Q: What chemical problem does this site pose? The target is an inhibitor I9 domain-containing protein from Agaricomycetes, and the binder is an antibody Fv.

Target sequence: MSGKYIVVFKDHASQDQINDYVNQVTNNGGEVTQHYDTVLKGFAAEMPDHLLTSFQASDIIEYVEPDSIVTTQQ

Starting Fv: VH: EVQLVESGAEVKKPGASVKVSCKASGYTFTLYSIHWVRQAPGQRLEWMGWILADAAKIKYSQKFQDRVTITRDTSASTAYMELSSLRSEDTAIYYCARLRFVALEDGESYIVLVLYYWGQGTLVTVSS VL: QSALTQPASVSGSPGQSITISCTGTSSDVGRYPFVSWFQQHPGKAPKLMLYDVSNRPSGVSSRFSGSKSGNTASLTISGLQAEDEADYYCSSLGSSFRFVFGGGTKLTVL

The two are predicted to dock like this:
């Protein structure tokens, strides 16, 4: 199963470290849909739920949670 | 509808421990964090810590880290906060809360992050 | 993390506008847009009035507005009403994904 998630990295995470996680998402059939770098380092992604546990355990990831989408379209 | 329902009021003696529960409904419990916040009478709200409900990450306030333990029971969709070595100044209402984490879909790339959902609060009284 | 600084009390008359300040540091209010304001009536749980500085949840009156400059966030209540008499708390994300609250402000409507 896949879900939408927001992944927030610690301030000291390098772009190379972040890109490694982007690659894990895409290598597992997911898609990074948004990148964040102005306020918090992170990304939004559609990814398999099984990646959640490994991302939550990472020492450079600060927080991971399902993305709640707010839209005017529906 | 997201709901957080806390356990009932407790009276404890100094030196004891208290364990407050927070039962969640209306969402997939294992995918979200639960935060604990307390408020002593006439005092400010104090953030105590959070647990991501799948238990891979826990963060404690520096003030409470030596005395607080946050846990959960995923089969019961329930989070717990245990505070040990109670003192009279630990008399407070203890709230659980859940973040609302939102990315805007219409092409904007920023995050909304707020303690949006709150339990009703659990009064813990520590008296000699 | 130190508590965010709020005035202990503010007062105003019905129909007036008042502003409550919330001052933090460059590690919290000055760093993140994640400032929230809570209203608390006696014996009640806090109610979210504003999030991300200036956004109102559904059901919150447009009389409540917010802003931020540097390390200081502000809540403004226009057209004061008796039911606005309550305690008001700000909060912010702080370092290491920890949260910090302000000391609270008692608003009296005279």
């Amino acid at each position: 199963m896949s879900g939408k998630y927001i992944v927030v990295f610690k301030d000291h995470a390098s772009q190379d470290q972040i890109n490694d996680y982007v690659n894990q998402v895409t290598n597992n059939g997911g898609e990074v849909t948004q990148h964040y770098d102005t306020v918090l380092k992170g990304f939004a992604a559609e990814m398999p739920d099984h990646l959640l546990t490994s991302f939550q355990a990472s020492d450079i990831i600060e927080y991971v949670e399902p993305d709640s989408i707010v839209t005017t379209q529906q | 509808e997201v709901q957080l329902v806390e356990s009932g009021a407790e009276v404890k003696k100094p030196g004891a421990s208290v364990k407050v529960s927070c039962k969640a409904s209306g969402y997939t419990f294992t995918l979200y964090s639960i935060h604990w916040v307390r408020q002593a009478p006439g005092q400010r709200l104090e953030w105590m810590g959070w647990i991501l409900a799948d238990a891979a990450k826990i963060k404690y306030s520096q003030k409470f880290q030596d005395r607080v333990t946050i846990t959960r029971d995923t089969s019961a969709s329930t989070a717990y906060m245990e505070l040990s070595s109670l003192r009279s100044e630990d008399t407070a209402i203890y709230y659980c809360a859940r973040l609302r984490f939102v990315a805007l879909e219409d092409g904007e790339s920023y995050i909304v992050l707020v303690l949006y959902y709150w339990g009703q609060g659990t009064l813990v009284t520590v008296s000699s | 993390q130190s508590a965010l600084t709020q005035p202990a009390s503010v007062s105003g008359s019905p129909g007036q506008s008042i502003t409550i300040s919330c001052t933090g540091t460059s590690s919290d209010v000055g760093r993140y847009p994640f400032v929230s304001w809570f209203q608390q009536h006696p014996g009640k749980a806090p109610k979210l009035m504003l999030y991300d500085v200036s956004n109102r949840p559904s059901g919150v009156s447009s009389r409540f507005s917010g802003s931020k400059s540097g390390n200081t966030a502000s809540l403004t209540i226009s057209g004061l009403q008796a039911e606005d008499e309550a305690d008001y708390y700000c909060s912010s994300l702080g370092s290491s994904f920890r949260f910090v609250f302000g000391g609270g402000t008692k608003l009296t409507v005279l």

A: Greasy and aromatic side chains lie right beside acidic ones, so a binder has to cover the former without stranding buried charges. The starting design meets a strand surface formed by target I6, V8 and Y63, with E62 and E65 alongside, and reaches a loop carrying V39 and L40. Numbering runs sequentially along each chain, not by an antibody scheme. Every structure and binding effect here is predicted by computer, not measured in a laboratory.

Q: Each round mutates the template, the best design so far, and is compared with it. What happens with heavy-chain Y32N, L99N and F101Y?

A: Computed binding goes down sharply. In the template, heavy-chain Y32 in CDR-H1 rests against target E65 and P66. In CDR-H3, L99 touches target Y63, and F101 spans I6, V8, Y63 and E65. The variant cannot be placed reliably on the target. Making this central region more polar may be the cause, but no single mutation can be blamed.

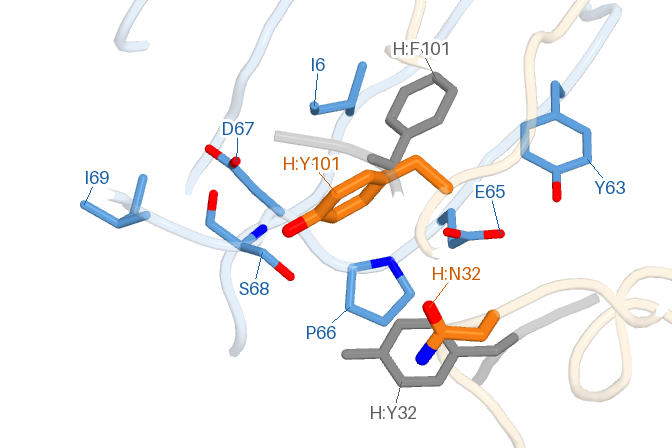
Heavy-chain F101Y and Y32N, laid onto the template's pose near target I6, Y63, E65 and P66, with old side chains gray, new ones orange and target residues blue. In every panel, a dashed line is a polar contact in that particular model; the discussion ignores those that don't recur across predictions.

Q: What about heavy-chain Y32E, F101H and I111L?

A: Computed binding holds about level, so the template stays. Heavy-chain E32 keeps contact with target E65 but loses P66. H101 gives up target V8 and Y63, retains I6 and E65, and hydrogen-bonds to the P66 backbone, which may offset the lost packing. L111 covers target Y36 and L40 as isoleucine does.

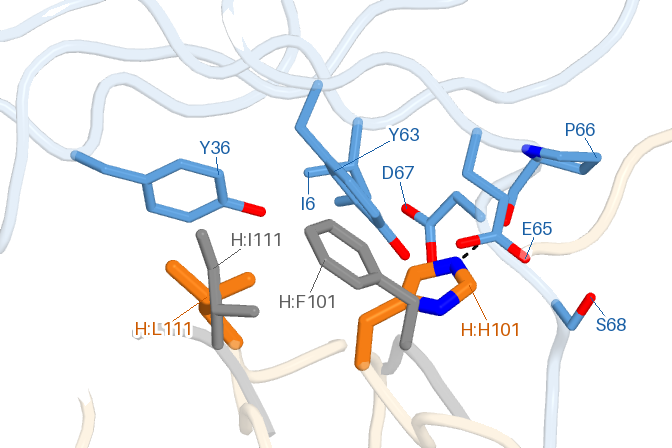
Heavy-chain F101H and I111L with target I6, Y36, Y63, E65 and P66.

Q: And heavy-chain D54L?

A: Computed binding goes up. The aspartate in CDR-H2 only grazes target T53 and Q56, whereas leucine settles against L52 and T53 on the target's helix. The backbone of heavy-chain A55 also gains a hydrogen bond to target Q56. A nonpolar side chain probably suits this spot better than a charge that is costly to strip of water. D54L joins the template.

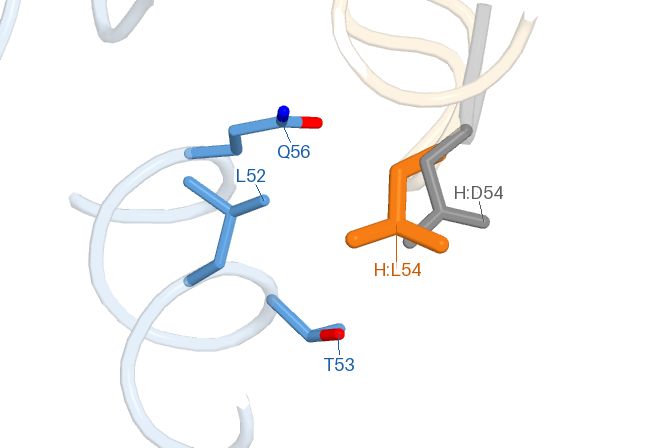
Heavy-chain D54L beside target L52, T53 and Q56.

Q: What does heavy-chain Y32F do?

A: It leaves computed binding essentially unchanged, and is not kept. Without the hydroxyl, the ring still lies against target P66 but no longer against E65. Heavy-chain S33 loses its hydrogen bond to target Y63, while heavy-chain Y110 picks up target V39. The hydroxyl appears dispensable.

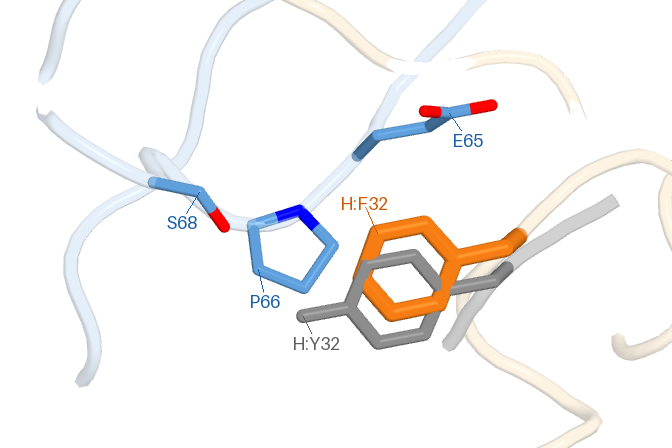
Heavy-chain Y32F near target E65, P66 and S68.

Q: How does heavy-chain L99R fare?

A: Computed binding goes down. Arginine keeps the leucine's contact with target Y63 and adds a salt bridge to E65, but heavy-chain S33 comes away from Y63 and heavy-chain Y32 from E65. The ion pair may not repay the cost of fitting a long, charged side chain into the middle of the interface.

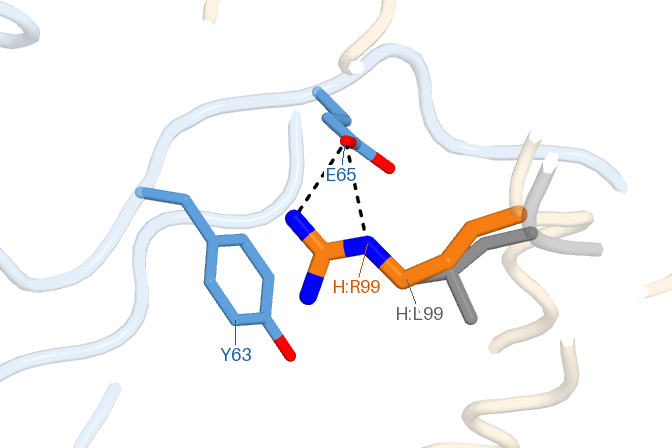
Heavy-chain L99R with target Y63 and E65.

Q: What follows from heavy-chain L52Q with A103S?

A: There is no real change in computed binding. Heavy-chain Q52 lies against target Q56, as the leucine does. In CDR-H3, A103 only brushes the target, while serine hydrogen-bonds to D67 through both backbone and side chain. Exposed hydrogen bonds often just replace bonds to water, which could explain the lack of gain. Neither mutation is kept.

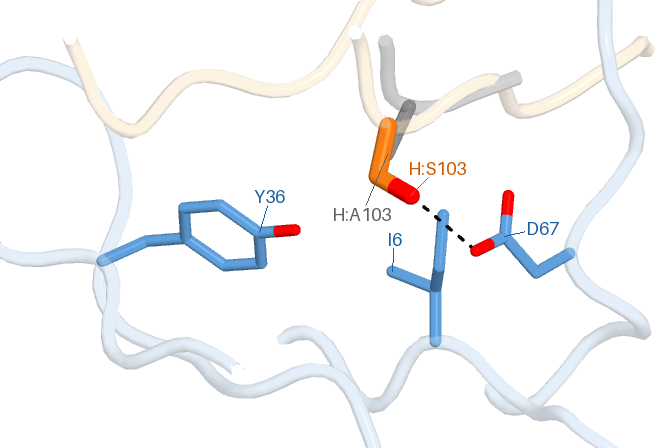
Heavy-chain A103S near target I6, Y36 and D67.

Q: And heavy-chain L52Q alone?

A: Again computed binding stays about where it is, as does the template. The contact with target Q56 persists, so this position seems to accept a polar or a nonpolar side chain. Elsewhere, light-chain Y32 gains a hydrogen bond to target D11, and heavy-chain S33 loses its hold on target Y63.

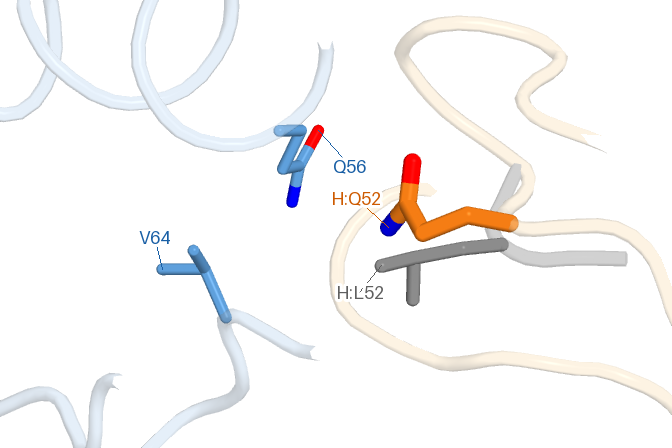
Heavy-chain L52Q with target Q56 and V64.

Q: What about heavy-chain F101Y and S109R, with light-chain Y32F?

A: Together they take computed binding down. Heavy-chain Y101 retains target I6, Y63 and E65 but loses V8. Heavy-chain S109 hardly meets the target, whereas arginine forms a salt bridge with D67 and a backbone hydrogen bond to Q34, while nearing the like charge of K4. Light-chain F32 stays on target L40. A hydroxyl on the greasy patch or the charge repulsion could be responsible, and this round cannot separate them.

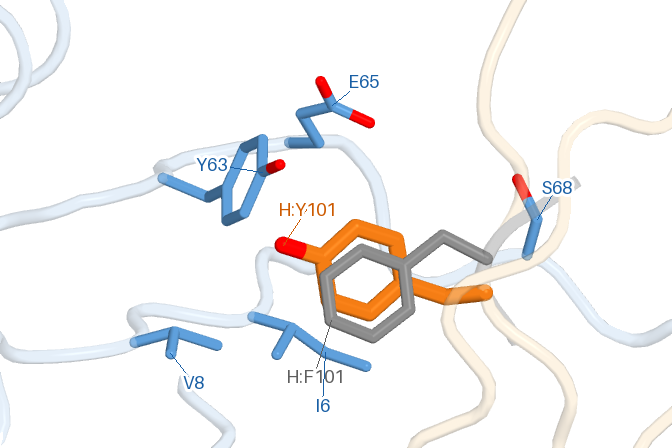
Heavy-chain F101Y over target I6, V8, Y63 and E65.

Q: How do heavy-chain V102F and light-chain F34A do?

A: Computed binding goes down with this pair. Heavy-chain V102 only skims target I6 and S68, and the larger phenylalanine reaches V70. In CDR-L1, light-chain F34 covers target V39 and L40, but alanine makes no lasting contact. On this template, the lost cover may outweigh the new contact.

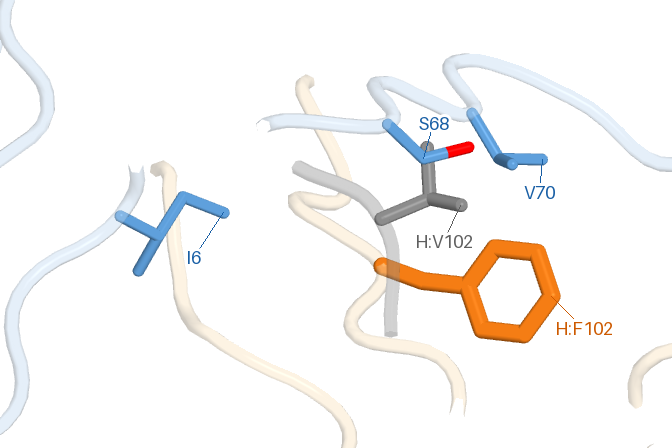
Heavy-chain V102F near target I6, S68 and V70.

Q: What comes of heavy-chain Y32A, L104T and E105L?

A: The result is a drop in computed binding. Heavy-chain A32 loses target P66 and scarcely reaches E65. T104 gives up the leucine's contact with target T72 and only brushes Y36 and V70, while L105 meets T72 in place of the glutamate's I69. Heavy-chain K57 also loses a hydrogen bond to the target Q56 backbone. Thinner packing is a plausible cause, though it cannot be pinned on one mutation.

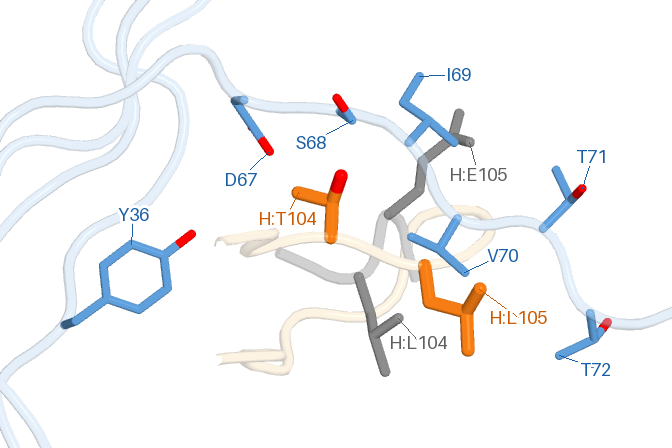
Heavy-chain E105L and L104T near target Y36, I69, V70 and T72.

Q: What is the effect of heavy-chain K59R?

A: Down goes computed binding, although the charge is the same. Both side chains form a salt bridge from CDR-H2 to target E62, but arginine also comes close to target K10. Lysine seems to reach the acid without incurring that repulsion.

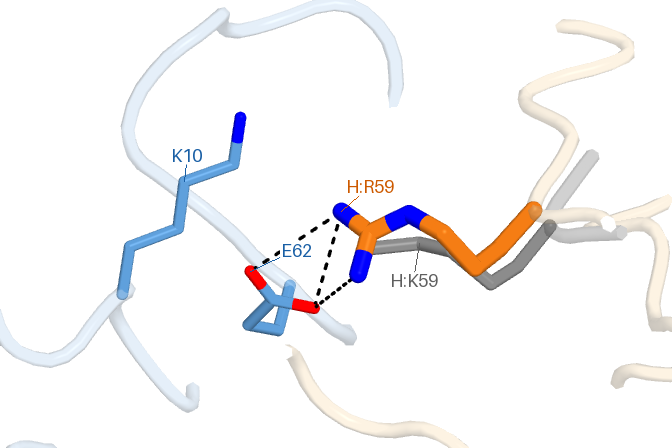
Heavy-chain K59R with target K10 and E62.

Q: And light-chain F97L?

A: This also sends computed binding down. The phenylalanine in CDR-L3 lies against target E62 and Y63, and leucine keeps only E62. Heavy-chain H35 gains contact with Y63, but apparently cannot make up for the broad aromatic ring.

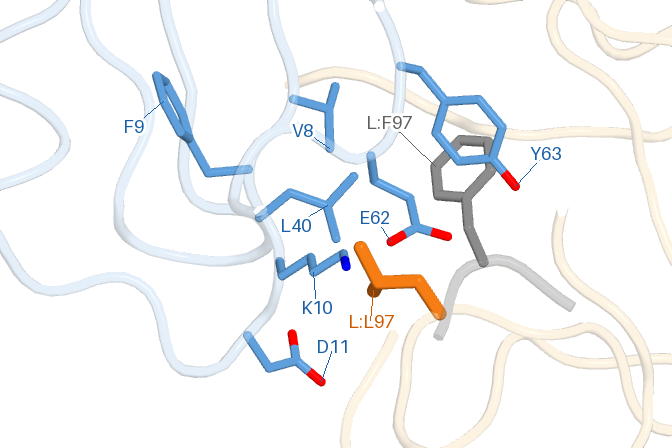
Light-chain F97L near target V8, L40, E62 and Y63.

Q: What happens with heavy-chain S33E and F101K?

A: Computed binding goes down steeply. In the template, heavy-chain S33 touches and hydrogen-bonds to target Y63, and F101 covers the strand surface. The variant has no dependable bound arrangement, so its contacts are unknown. Glutamate would probably sit near target E65 and lysine over greasy I6 and V8, and either could be costly.

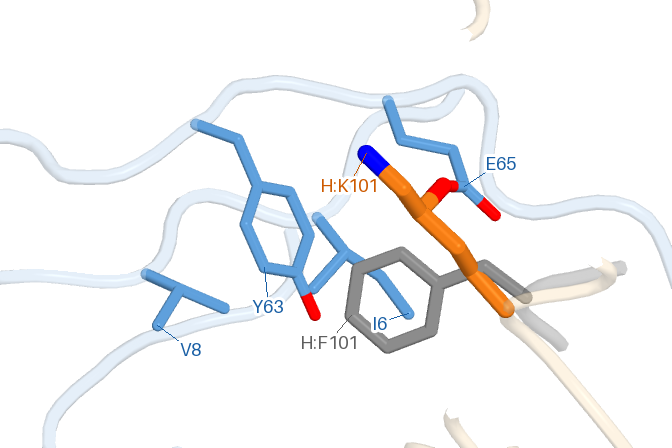
Heavy-chain F101K with target I6, V8, Y63 and E65.

Q: What about heavy-chain Y32F with light-chain S96D?

A: Computed binding goes up, and both enter the template. Heavy-chain F32 keeps the tyrosine's contacts with target E65 and P66. Light-chain S96 in CDR-L3 makes only glancing contact with target E62, and aspartate puts a like charge near it. Since heavy-chain Y32F alone is neutral on the same template, the gain points to S96D or the pairing. The contacts do not explain it, as neighbouring acids should repel.

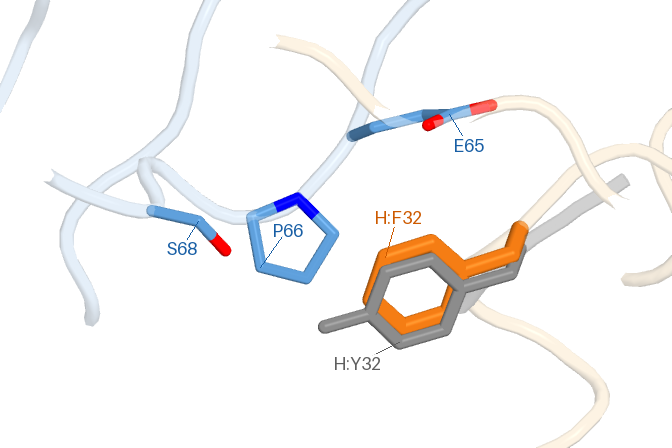
Heavy-chain Y32F near target E65, P66 and S68.

Q: On that template, what do heavy-chain L52Q and V102F with light-chain F34A do?

A: They move computed binding up, and all three are carried forward. Heavy-chain Q52 stays on target Q56, heavy-chain F102 touches V70 as valine does here, and light-chain A34 gives up V39 and L40. Elsewhere, heavy-chain H35 meets target Y63, heavy-chain S109 forms a backbone-to-backbone hydrogen bond with D37, and heavy-chain Y110 reaches T38. Heavy-chain L54 leaves target L52 and T53.

CDR-H3 may be settling more closely against the target loop. On the earlier template, L52Q is neutral and the other two together lower computed binding, so the benefit seems to depend on context.

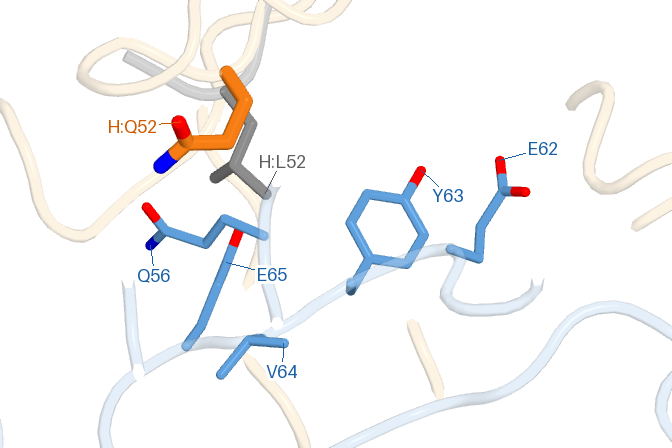
Heavy-chain L52Q near target Q56, E62, Y63 and E65.

Q: How do heavy-chain F101P and A103S fare?

A: With these, computed binding goes down. Proline keeps only target I6, losing V8, Y63 and E65, and heavy-chain H35 and L99 also leave Y63. Heavy-chain S103 trades the alanine's packing against target Y36 and I69 for hydrogen bonds to D67 and the V70 backbone. A103S appears tolerated earlier, so suspicion falls on the proline, although it is not tested alone.

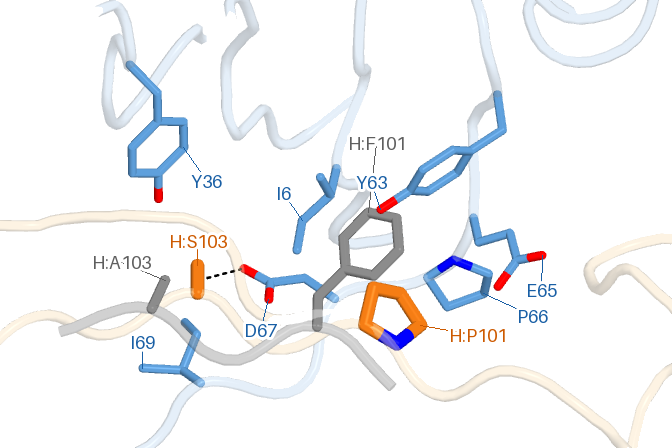
Heavy-chain F101P and A103S near target I6, Y36, Y63, D67 and I69.

Q: Which design is best overall?

A: The one with heavy-chain Y32F, L52Q, D54L and V102F, and light-chain F34A and S96D. Its computed binding is far above that of the start, with moderate confidence in the predicted interface.

Final Fv: VH: EVQLVESGAEVKKPGASVKVSCKASGYTFTLFSIHWVRQAPGQRLEWMGWIQALAAKIKYSQKFQDRVTITRDTSASTAYMELSSLRSEDTAIYYCARLRFFALEDGESYIVLVLYYWGQGTLVTVSS VL: QSALTQPASVSGSPGQSITISCTGTSSDVGRYPAVSWFQQHPGKAPKLMLYDVSNRPSGVSSRFSGSKSGNTASLTISGLQAEDEADYYCSSLGSDFRFVFGGGTKLTVL

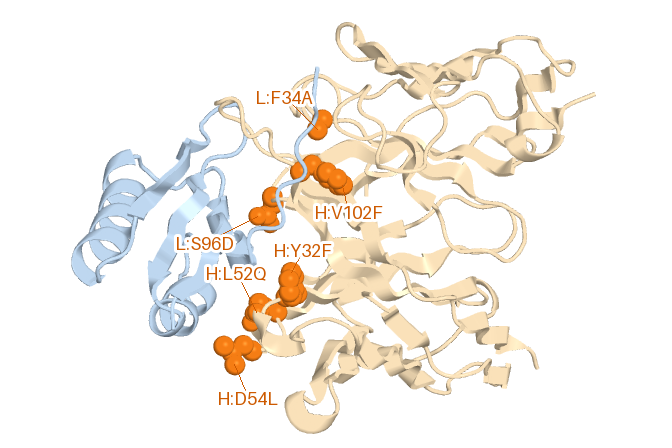
The whole final complex, with the target pale blue, the binder pale orange and side chains that differ from the start as orange spheres.

Q: So what does this target want from a binder?

A: The predictions favor nonpolar cover over target I6, V8, Y63 and L40, supplied by heavy-chain L99, F101, I111 and L113 and light-chain F97. Position 101 is never changed alone, but only histidine replaces its phenylalanine in a variant that holds level. At the rim, they favor heavy-chain K59 paired with target E62, heavy-chain K57 hydrogen-bonding to the target backbone, and leucine over aspartate at heavy-chain 54. Heavy-chain 32 and 52 allow some variety, while light-chain D96 and A34 are best treated as specific to this design.

They disfavor arginine at heavy-chain 99 or 59, leucine in place of the ring at light-chain 97, and combinations that strip away the central packing. An added salt bridge or hydrogen bond does not by itself ensure that computed binding goes up.